# Reshaping a minibinder against a Flavobacteriaceae DUF4440 protein

The surface that this 84-residue helical minibinder covers on its target, a DUF4440 domain-containing protein from Flavobacteriaceae, consists mostly of loops. It offers hydrophobic side chains and exposed backbone, bordered by charged residues.

Target sequence: MLDVSKEEPFVELINKQLTTKKRCVLAKNPGLPIKDSHPYIIEDGSSYRIEDIEIIKEIPLASNFTIQSVELHKGAVSGATICYVFGSITLENETYPFCVSWGRKNAIENSNWVFPQSFWQEKEYDQEFSLPEL

Starting binder: MSADERRKREFAKVYRQTRAQGLSPEQIDDIFDGVDERMAQAKRDGVPFEDFLDMIVEFLRRTFGLSPIVIAIIIDFLRAIPPQ

In silico complex, binder last:
Amino acid sequence: MLDVSKEEPFVELINKQLTTKKRCVLAKNPGLPIKDSHPYIIEDGSSYRIEDIEIIKEIPLASNFTIQSVELHKGAVSGATICYVFGSITLENETYPFCVSWGRKNAIENSNWVFPQSFWQEKEYDQEFSLPEL
Amino acid sequence: MSADERRKREFAKVYRQTRAQGLSPEQIDDIFDGVDERMAQAKRDGVPFEDFLDMIVEFLRRTFGLSPIVIAIIIDFLRAIPPQ
């Protein structure tokens, strides 16, 4: 694991009041959370990956949340590296600590980082990411 | 050959094998993300490797509905990489 919260462009996100830019759902992580302290995930509902997911609440457009940290985790089996965002969102006076995967670098030779548009972004970043090797 | 080089070679093989069985790149990514998560948890919890493999078999069957043939391909790969 490597904490990249102080790296560009992630540092611009940390401890800022952010708003959701698309409709999404708060769900319980269907797998094993990276950290027990962050058992929830946020999904936009369009991914086939969430068909078996336990939905907790709908997240209205423009809902407020914060990101506290950004971390890189390398899979010991696949060697893929995933960029996780750790944050919290308050819905109906309850605060939910969440962890979402954002960026991915596959273990296949010569793969690049891919950071899809996430729920806090009006649009995907239009530049390549260059991050430390784990 | 280093342990990491051995793992990369074995992963390239299992990737081709699962593609040949009809799995999409997205399905393979999801499968191995789930395997990676469970490996990390098993290490934290001190789970013996054979018990970890039993957990993976159940995970693959229940979550992805994979056939016994595909599951065996993945389990053979997990046995072929260096111990973690």
């Amino acid at each position: 694991m490597l904490d990249v919260s102080k790296e560009e462009p992630f540092v611009e996100l940390i401890n800022k009041q952010l708003t959701t830019k698309k409709r999404c759902v708060l769900a319980k992580n269907p797998g094993l959370p990276i950290k027990d302290s962050h058992p929830y995930i946020i999904e936009d509902g369009s991914s086939y990956r969430i068909e078996d997911i336990e939905i907790i609440k709908e997240i209205p457009l423009a809902s407020n949340f914060t990101i506290q940290s950004v971390e890189l985790h390398k899979g010991a089996v696949s060697g893929a590296t995933i960029c996780y965002v750790f944050g919290s969102i308050t819905l109906e006076n309850e605060t939910y600590p969440f962890c979402v995967s954002w960026g991915r670098k596959n273990a296949i030779e010569n793969s690049n980082w891919v950071f899809p548009q996430s729920f806090w972004q009006e649009k995907e970043y239009d530049q390549e990411f260059s991050l430390p090797e784990l | 050959m280093s342990a990491d080089e051995r793992r990369k070679r074995e992963f390239a093989k299992v990737y081709r094998q699962t593609r040949a069985q009809g799995l999409s790149p997205e399905q393979i990514d999801d499968i191995f993300d789930g395997v990676d998560e469970r490996m990390a948890q098993a290490k934290r919890d001190g789970v013996p490797f054979e018990d970890f493999l039993d957990m993976i078999v159940e995970f693959l069957r229940r979550t992805f509905g994979l056939s016994p043939i595909v599951i065996a391909i993945i389990i053979d790969f997990l046995r072929a990489i260096p111990p973690q």

Nothing here is measured in an assay: all structures and effects on binding are a model's predictions.

At the start, binder D36 hydrogen-bonds to the backbone of target V77 and S78, while binder D29 and D33 form salt bridges with target R104. Each design modifies the incumbent, the best design so far, and is compared with it. Residues belong to the binder unless marked as the target's.

## D36E/M39Y/K43I

With D36E/M39Y/K43I the modelled interaction gets stronger, and this design becomes the incumbent. The pose shifts, and E36 in helix 2 hydrogen-bonds to the backbone of target A76 as well as V77 and S78, plausibly because glutamate reaches farther than aspartate. Y39 packs against target A76 and V77, where methionine meets only the latter. Position 43 makes no lasting contact. The individual contributions cannot be separated.

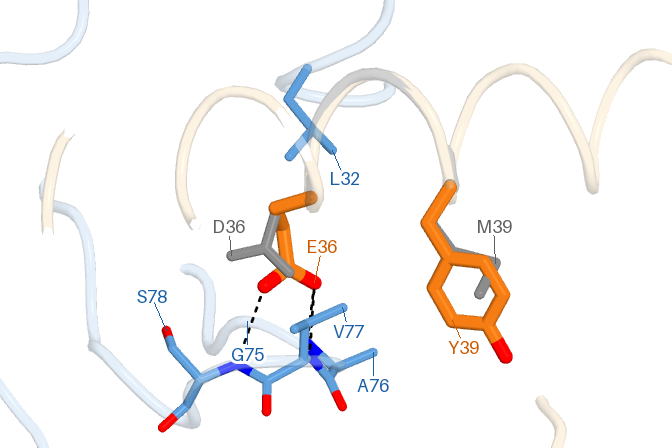
D36E and M39Y beside target L32 and G75–S78, with the old binder laid onto the new pose (old side chains gray, new orange, target blue). In every panel, a dashed line is a polar contact in that particular model; some don't hold up in repeat predictions, and the text doesn't count them.

## E10D/Q41R/V70I

E10D/Q41R/V70I greatly underperforms in silico. Q41 grazes target P30 and G31, whereas R41 lies against target L32, which E36 and E37 cease to touch. That rearrangement may be costly, although positions 10 and 70, both off the interface, could act indirectly.

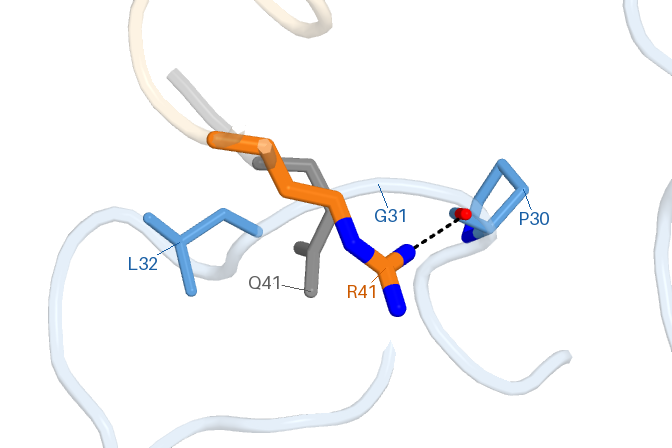
Q41R beside target P30, G31 and L32.

## D4A/Y15R/V35H

The modelled interaction gets much weaker with D4A/Y15R/V35H, and no reliable pose emerges. In the incumbent, D4 pairs with target K74, and Y15 rests on target I108 while hydrogen-bonding to target E109. Removing that charge and ring may loosen helix 1, while histidine brings polarity near target V77.

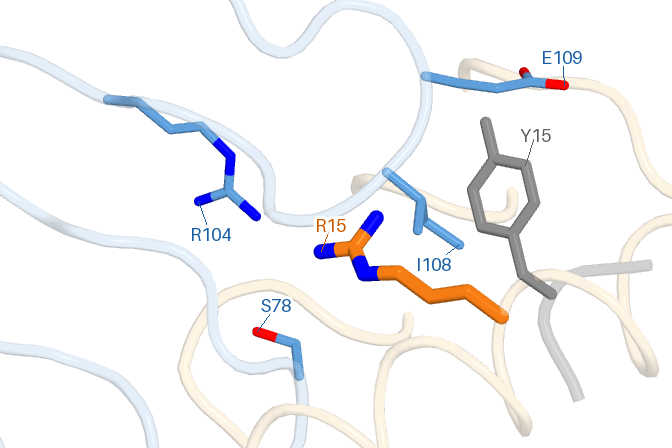
Y15R laid onto the incumbent's pose, near target R104, I108 and E109.

## Y15V/D30N/A40Y

Y15V/D30N/A40Y underperforms by a wide margin in silico and cannot be placed with confidence. Valine lacks the hydroxyl that Y15 offers target E109, and D30N alters a neighbor of target Y48. A40 sits against target L32 and I34, where tyrosine may not fit.

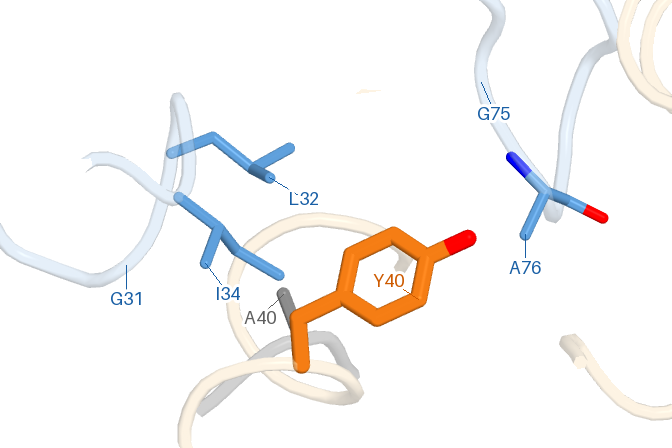
A40Y laid onto the incumbent's pose, near target L32 and I34.

## F32K/E37Q/R62N

After F32K/E37Q/R62N, the modelled interaction is far weaker. Lysine replaces a ring touching target V77 with a positive charge near target R104, which loses its salt bridge to D29. Q37 reduces a salt bridge with target R49 to a hydrogen bond, and N62 gives up one with target D52. Poorer charge matching is a likely explanation.

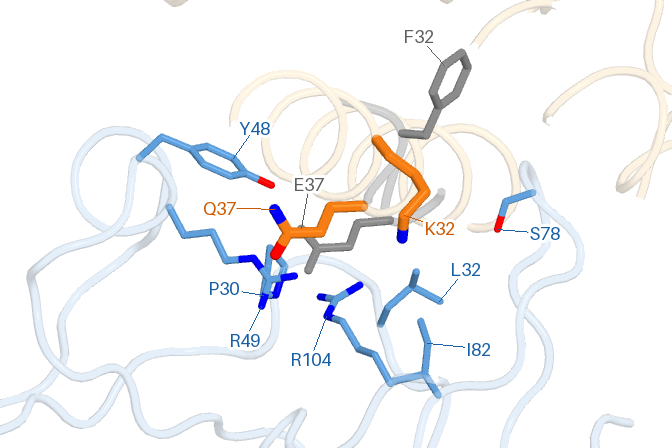
E37Q and F32K with target P30, R49 and R104.

## R38A/A40S/F64M

In silico, R38A/A40S/F64M underperforms heavily, leaving the pose uncertain. Alanine cannot reproduce the salt bridge from R38 to target D52, serine adds polarity beside target L32 and I34, and methionine replaces a ring lying against target Y48. Any of these could matter.

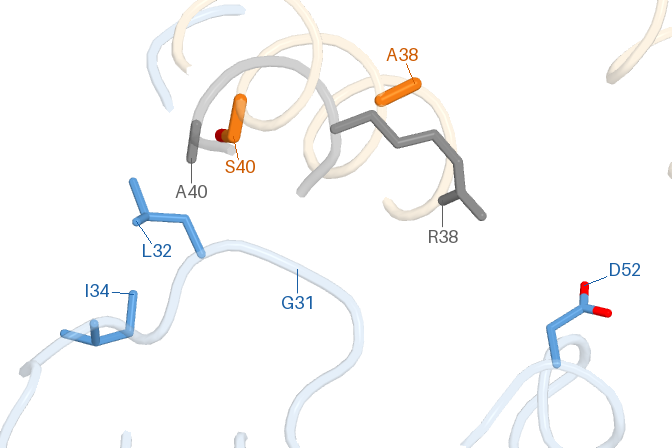
A40S and R38A with target L32, I34 and D52.

## F49L/I73F/P82G

F49L/I73F/P82G outperforms the incumbent in silico and replaces it. None of these positions, in helix 3, helix 4 and the terminal loop, steadily touches the target before or after. Elsewhere, D30 releases target Y48 and Q84 releases target A76. The contacts do not explain the gain.

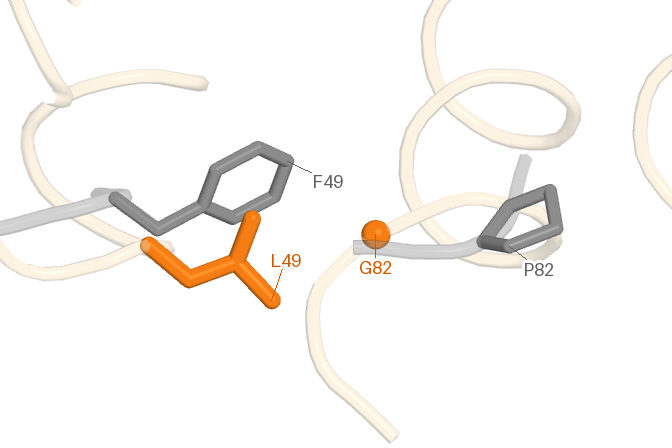
F49L and P82G, with no target residue close enough to draw.

## A12P/Q41R/M55L

The modelled interaction gets stronger with A12P/Q41R/M55L, and all three changes carry forward. P12 presses on target I108, which alanine only brushes, while position 55 stays off the interface. R41 now lies against target P30 and hydrogen-bonds to its backbone. In E10D/Q41R/V70I the same arginine meets target L32, so its value may depend on context.

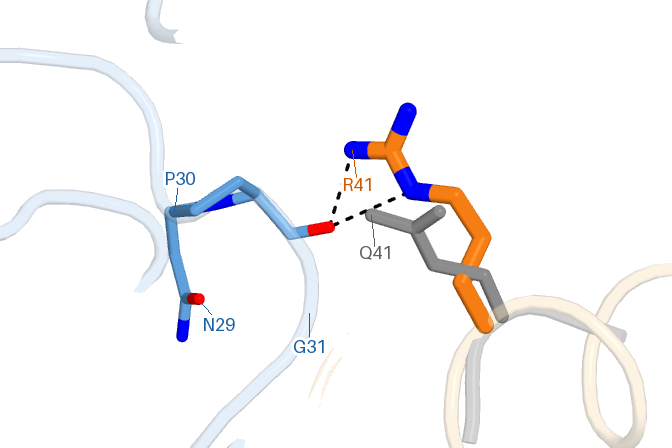
Q41R beside target N29, P30 and G31.

## E36D/R41E/I69L

E36D/R41E/I69L makes the modelled interaction much weaker. The shorter D36 still hydrogen-bonds to target V77 and S78 but no longer reaches target L32 or A76. E41 loses the hydrogen bond to target P30, as expected of a carboxylate facing a backbone carbonyl. Both losses plausibly contribute, while position 69 has no steady contact.

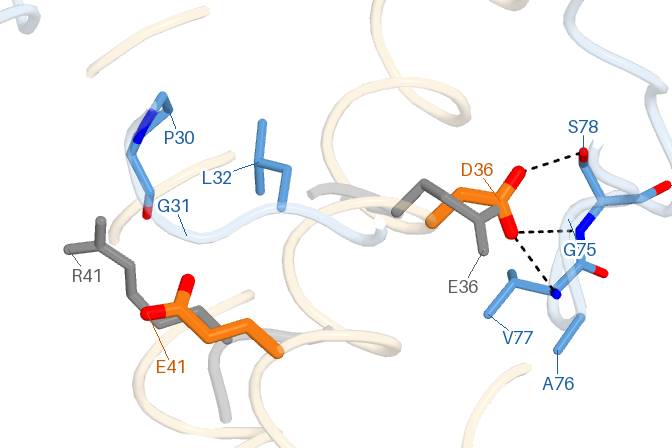
E36D and R41E with target P30–L32 and G75–S78.

## E36I/E37L/R41L

With E36I/E37L/R41L, the design severely underperforms in silico and has no dependable pose. These hydrocarbon side chains cannot supply the hydrogen bonds that E36 and R41 make to the target backbone, or the salt bridge from E37 to target R49. This face of helix 2 appears to need polar groups.

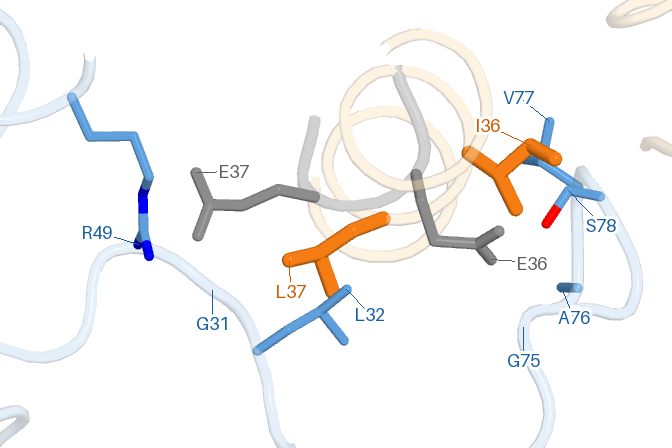
E36I and E37L laid onto the incumbent's pose, near target R49 and G75–S78.

## F11Y/Y39E/F77L

A far weaker modelled interaction follows F11Y/Y39E/F77L, with the placement unresolved. In the incumbent, F11 contacts target S78 and I108, while Y39 and F77 lean on target V77. Adding a hydroxyl, introducing a charge and shrinking a side chain may together spoil this aromatic cover.

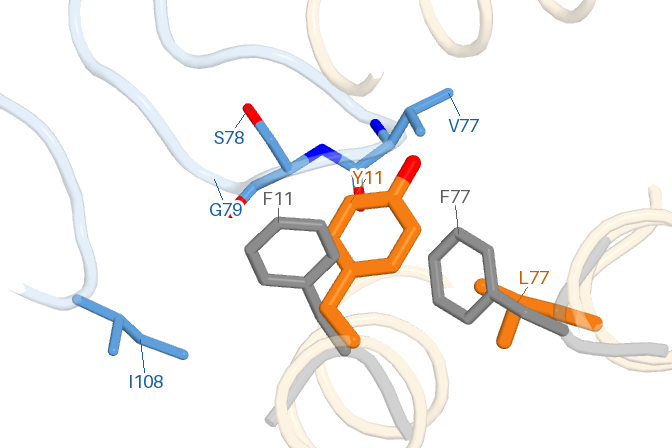
F11Y and F77L laid onto the incumbent's pose, near target V77, S78 and I108.

## R7Y/P25H/F32M

R7Y/P25H/F32M underperforms sharply in silico despite making new contacts. Y7 adds hydrogen bonds to the backbone of target V77–G79, where arginine simply packs, and H25 reaches target I108. However, position 32 moves from target V77 to target S78, and F11 loses target S78 and I108. The lost aromatic packing may outweigh the additions.

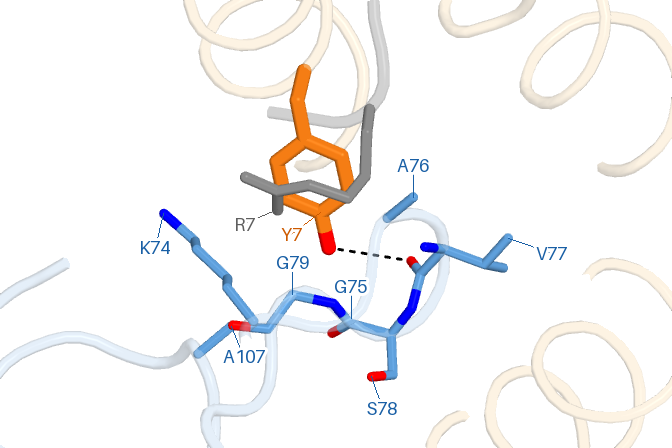
R7Y beside target K74–G79 and A107.

## R19D/G34A/E36Q

Under R19D/G34A/E36Q the modelled interaction weakens greatly, and no trustworthy pose remains. D19 reverses the charge that pairs with target E109, and A34 adds bulk near target Y48. Q36 keeps glutamate's length without its charge, probably making it a poorer partner for the target's backbone NH groups.

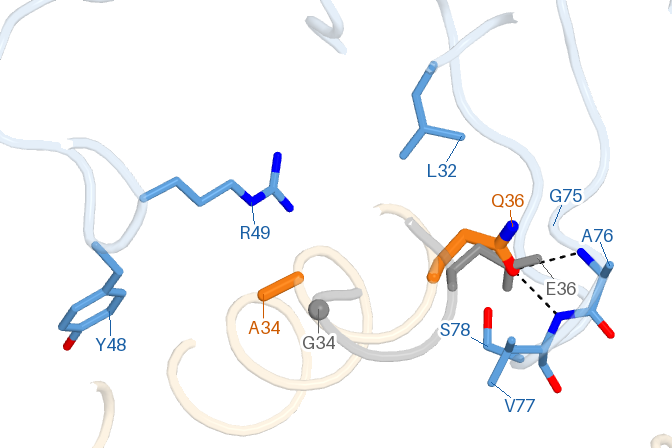
E36Q and G34A with target Y48 and G75–S78.

## R7N/R38W/R41V

The design R7N/R38W/R41V substantially underperforms in silico, without a clear pose. The replaced arginines respectively lie along target A76–G79, pair with target D52 and hydrogen-bond to target P30. Their substitutes presumably lack the reach or charge for these roles.

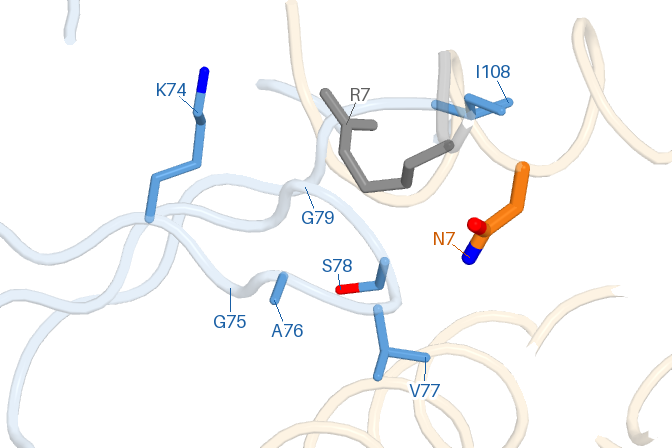
R7N laid onto the incumbent's pose, near target K74–G79.

## R7E/A40F/L78I

R7E/A40F/L78I leaves the modelled interaction much weaker and the pose in doubt. E7 might relieve repulsion from target K74, but it is shorter than the arginine lining the adjacent target loop. F40 may crowd target L32, echoing A40Y. L78 only skims target V77, so its contacts suggest little about L78I.

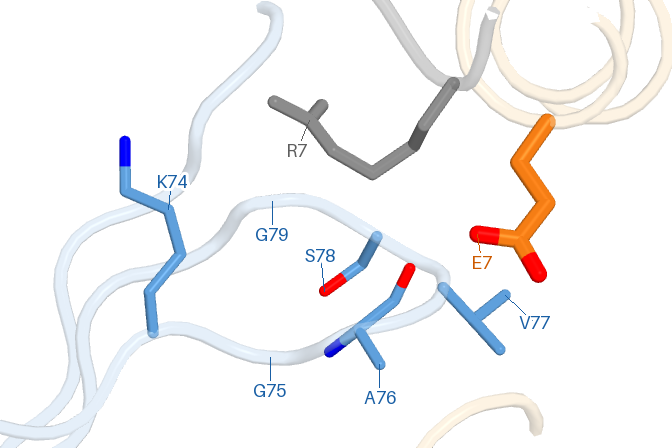
R7E beside target K74–G79.

## D29G/E36K/R41E

In silico, D29G/E36K/R41E greatly underperforms and finds no convincing placement. Glycine removes the side chain that engages target R104 and N106. K36 would present a positive charge to the target's backbone NH groups, and E41 a negative one to the carbonyl of target P30, both probably unfavorable.

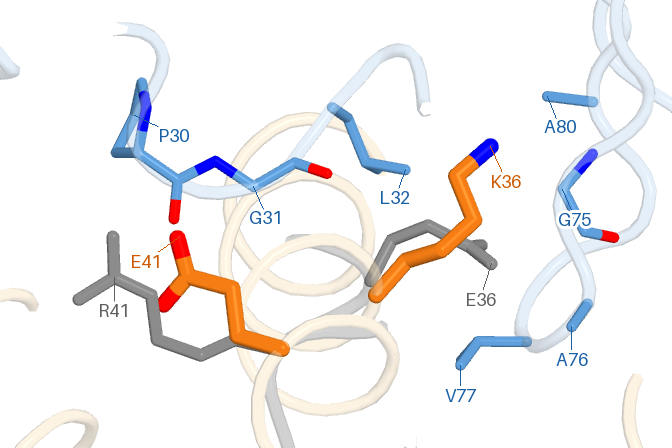
E36K and R41E laid onto the incumbent's pose, near target P30 and G75–V77.

## A12P/D36E/M39Y/Q41R/K43I/F49L/M55L/I73F/P82G

The best design overall combines D36E/M39Y/K43I, F49L/I73F/P82G and A12P/Q41R/M55L. It far outperforms the starting binder in silico, and its interface is predicted with confidence.

Final binder: MSADERRKREFPKVYRQTRAQGLSPEQIDDIFDGVEERYARAIRDGVPLEDFLDLIVEFLRRTFGLSPIVIAFIIDFLRAIGPQ

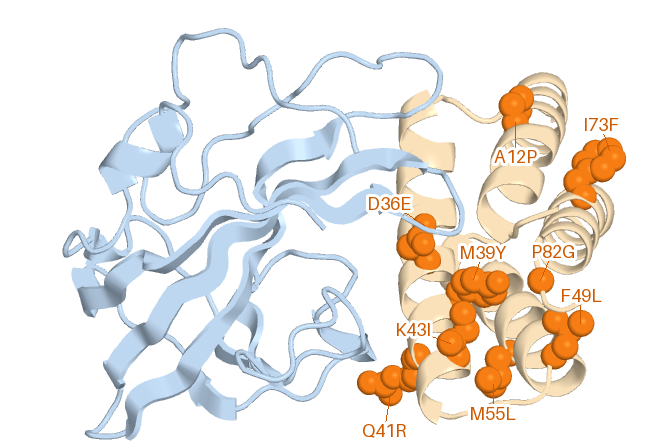
The final complex, with the target pale blue, the binder pale orange and side chains that differ from the start as orange spheres.

Because every design bundles changes, preferences at single positions are inferences. The predictions favor a binder that holds the target's A76–S78 loop, with glutamate at position 36 accepting backbone hydrogen bonds and F32, V35, Y39, F77 and I81 surrounding target V77. Along helix 2, they favor acids at 29 and 33 for target R104, an acid at 37 for target R49, arginine at 38 for target D52, and arginine at 41 when it can reach target P30. On helix 1, they favor R7 along the target loop, aromatic rings at 11 and 15 against target I108, and D4 and R19 opposite target K74 and E109.

The predictions disfavor designs that shorten, neutralize or reverse the acid at 36, put bulky or polar groups in place of A40, or strip away the aromatic packing and matched charges.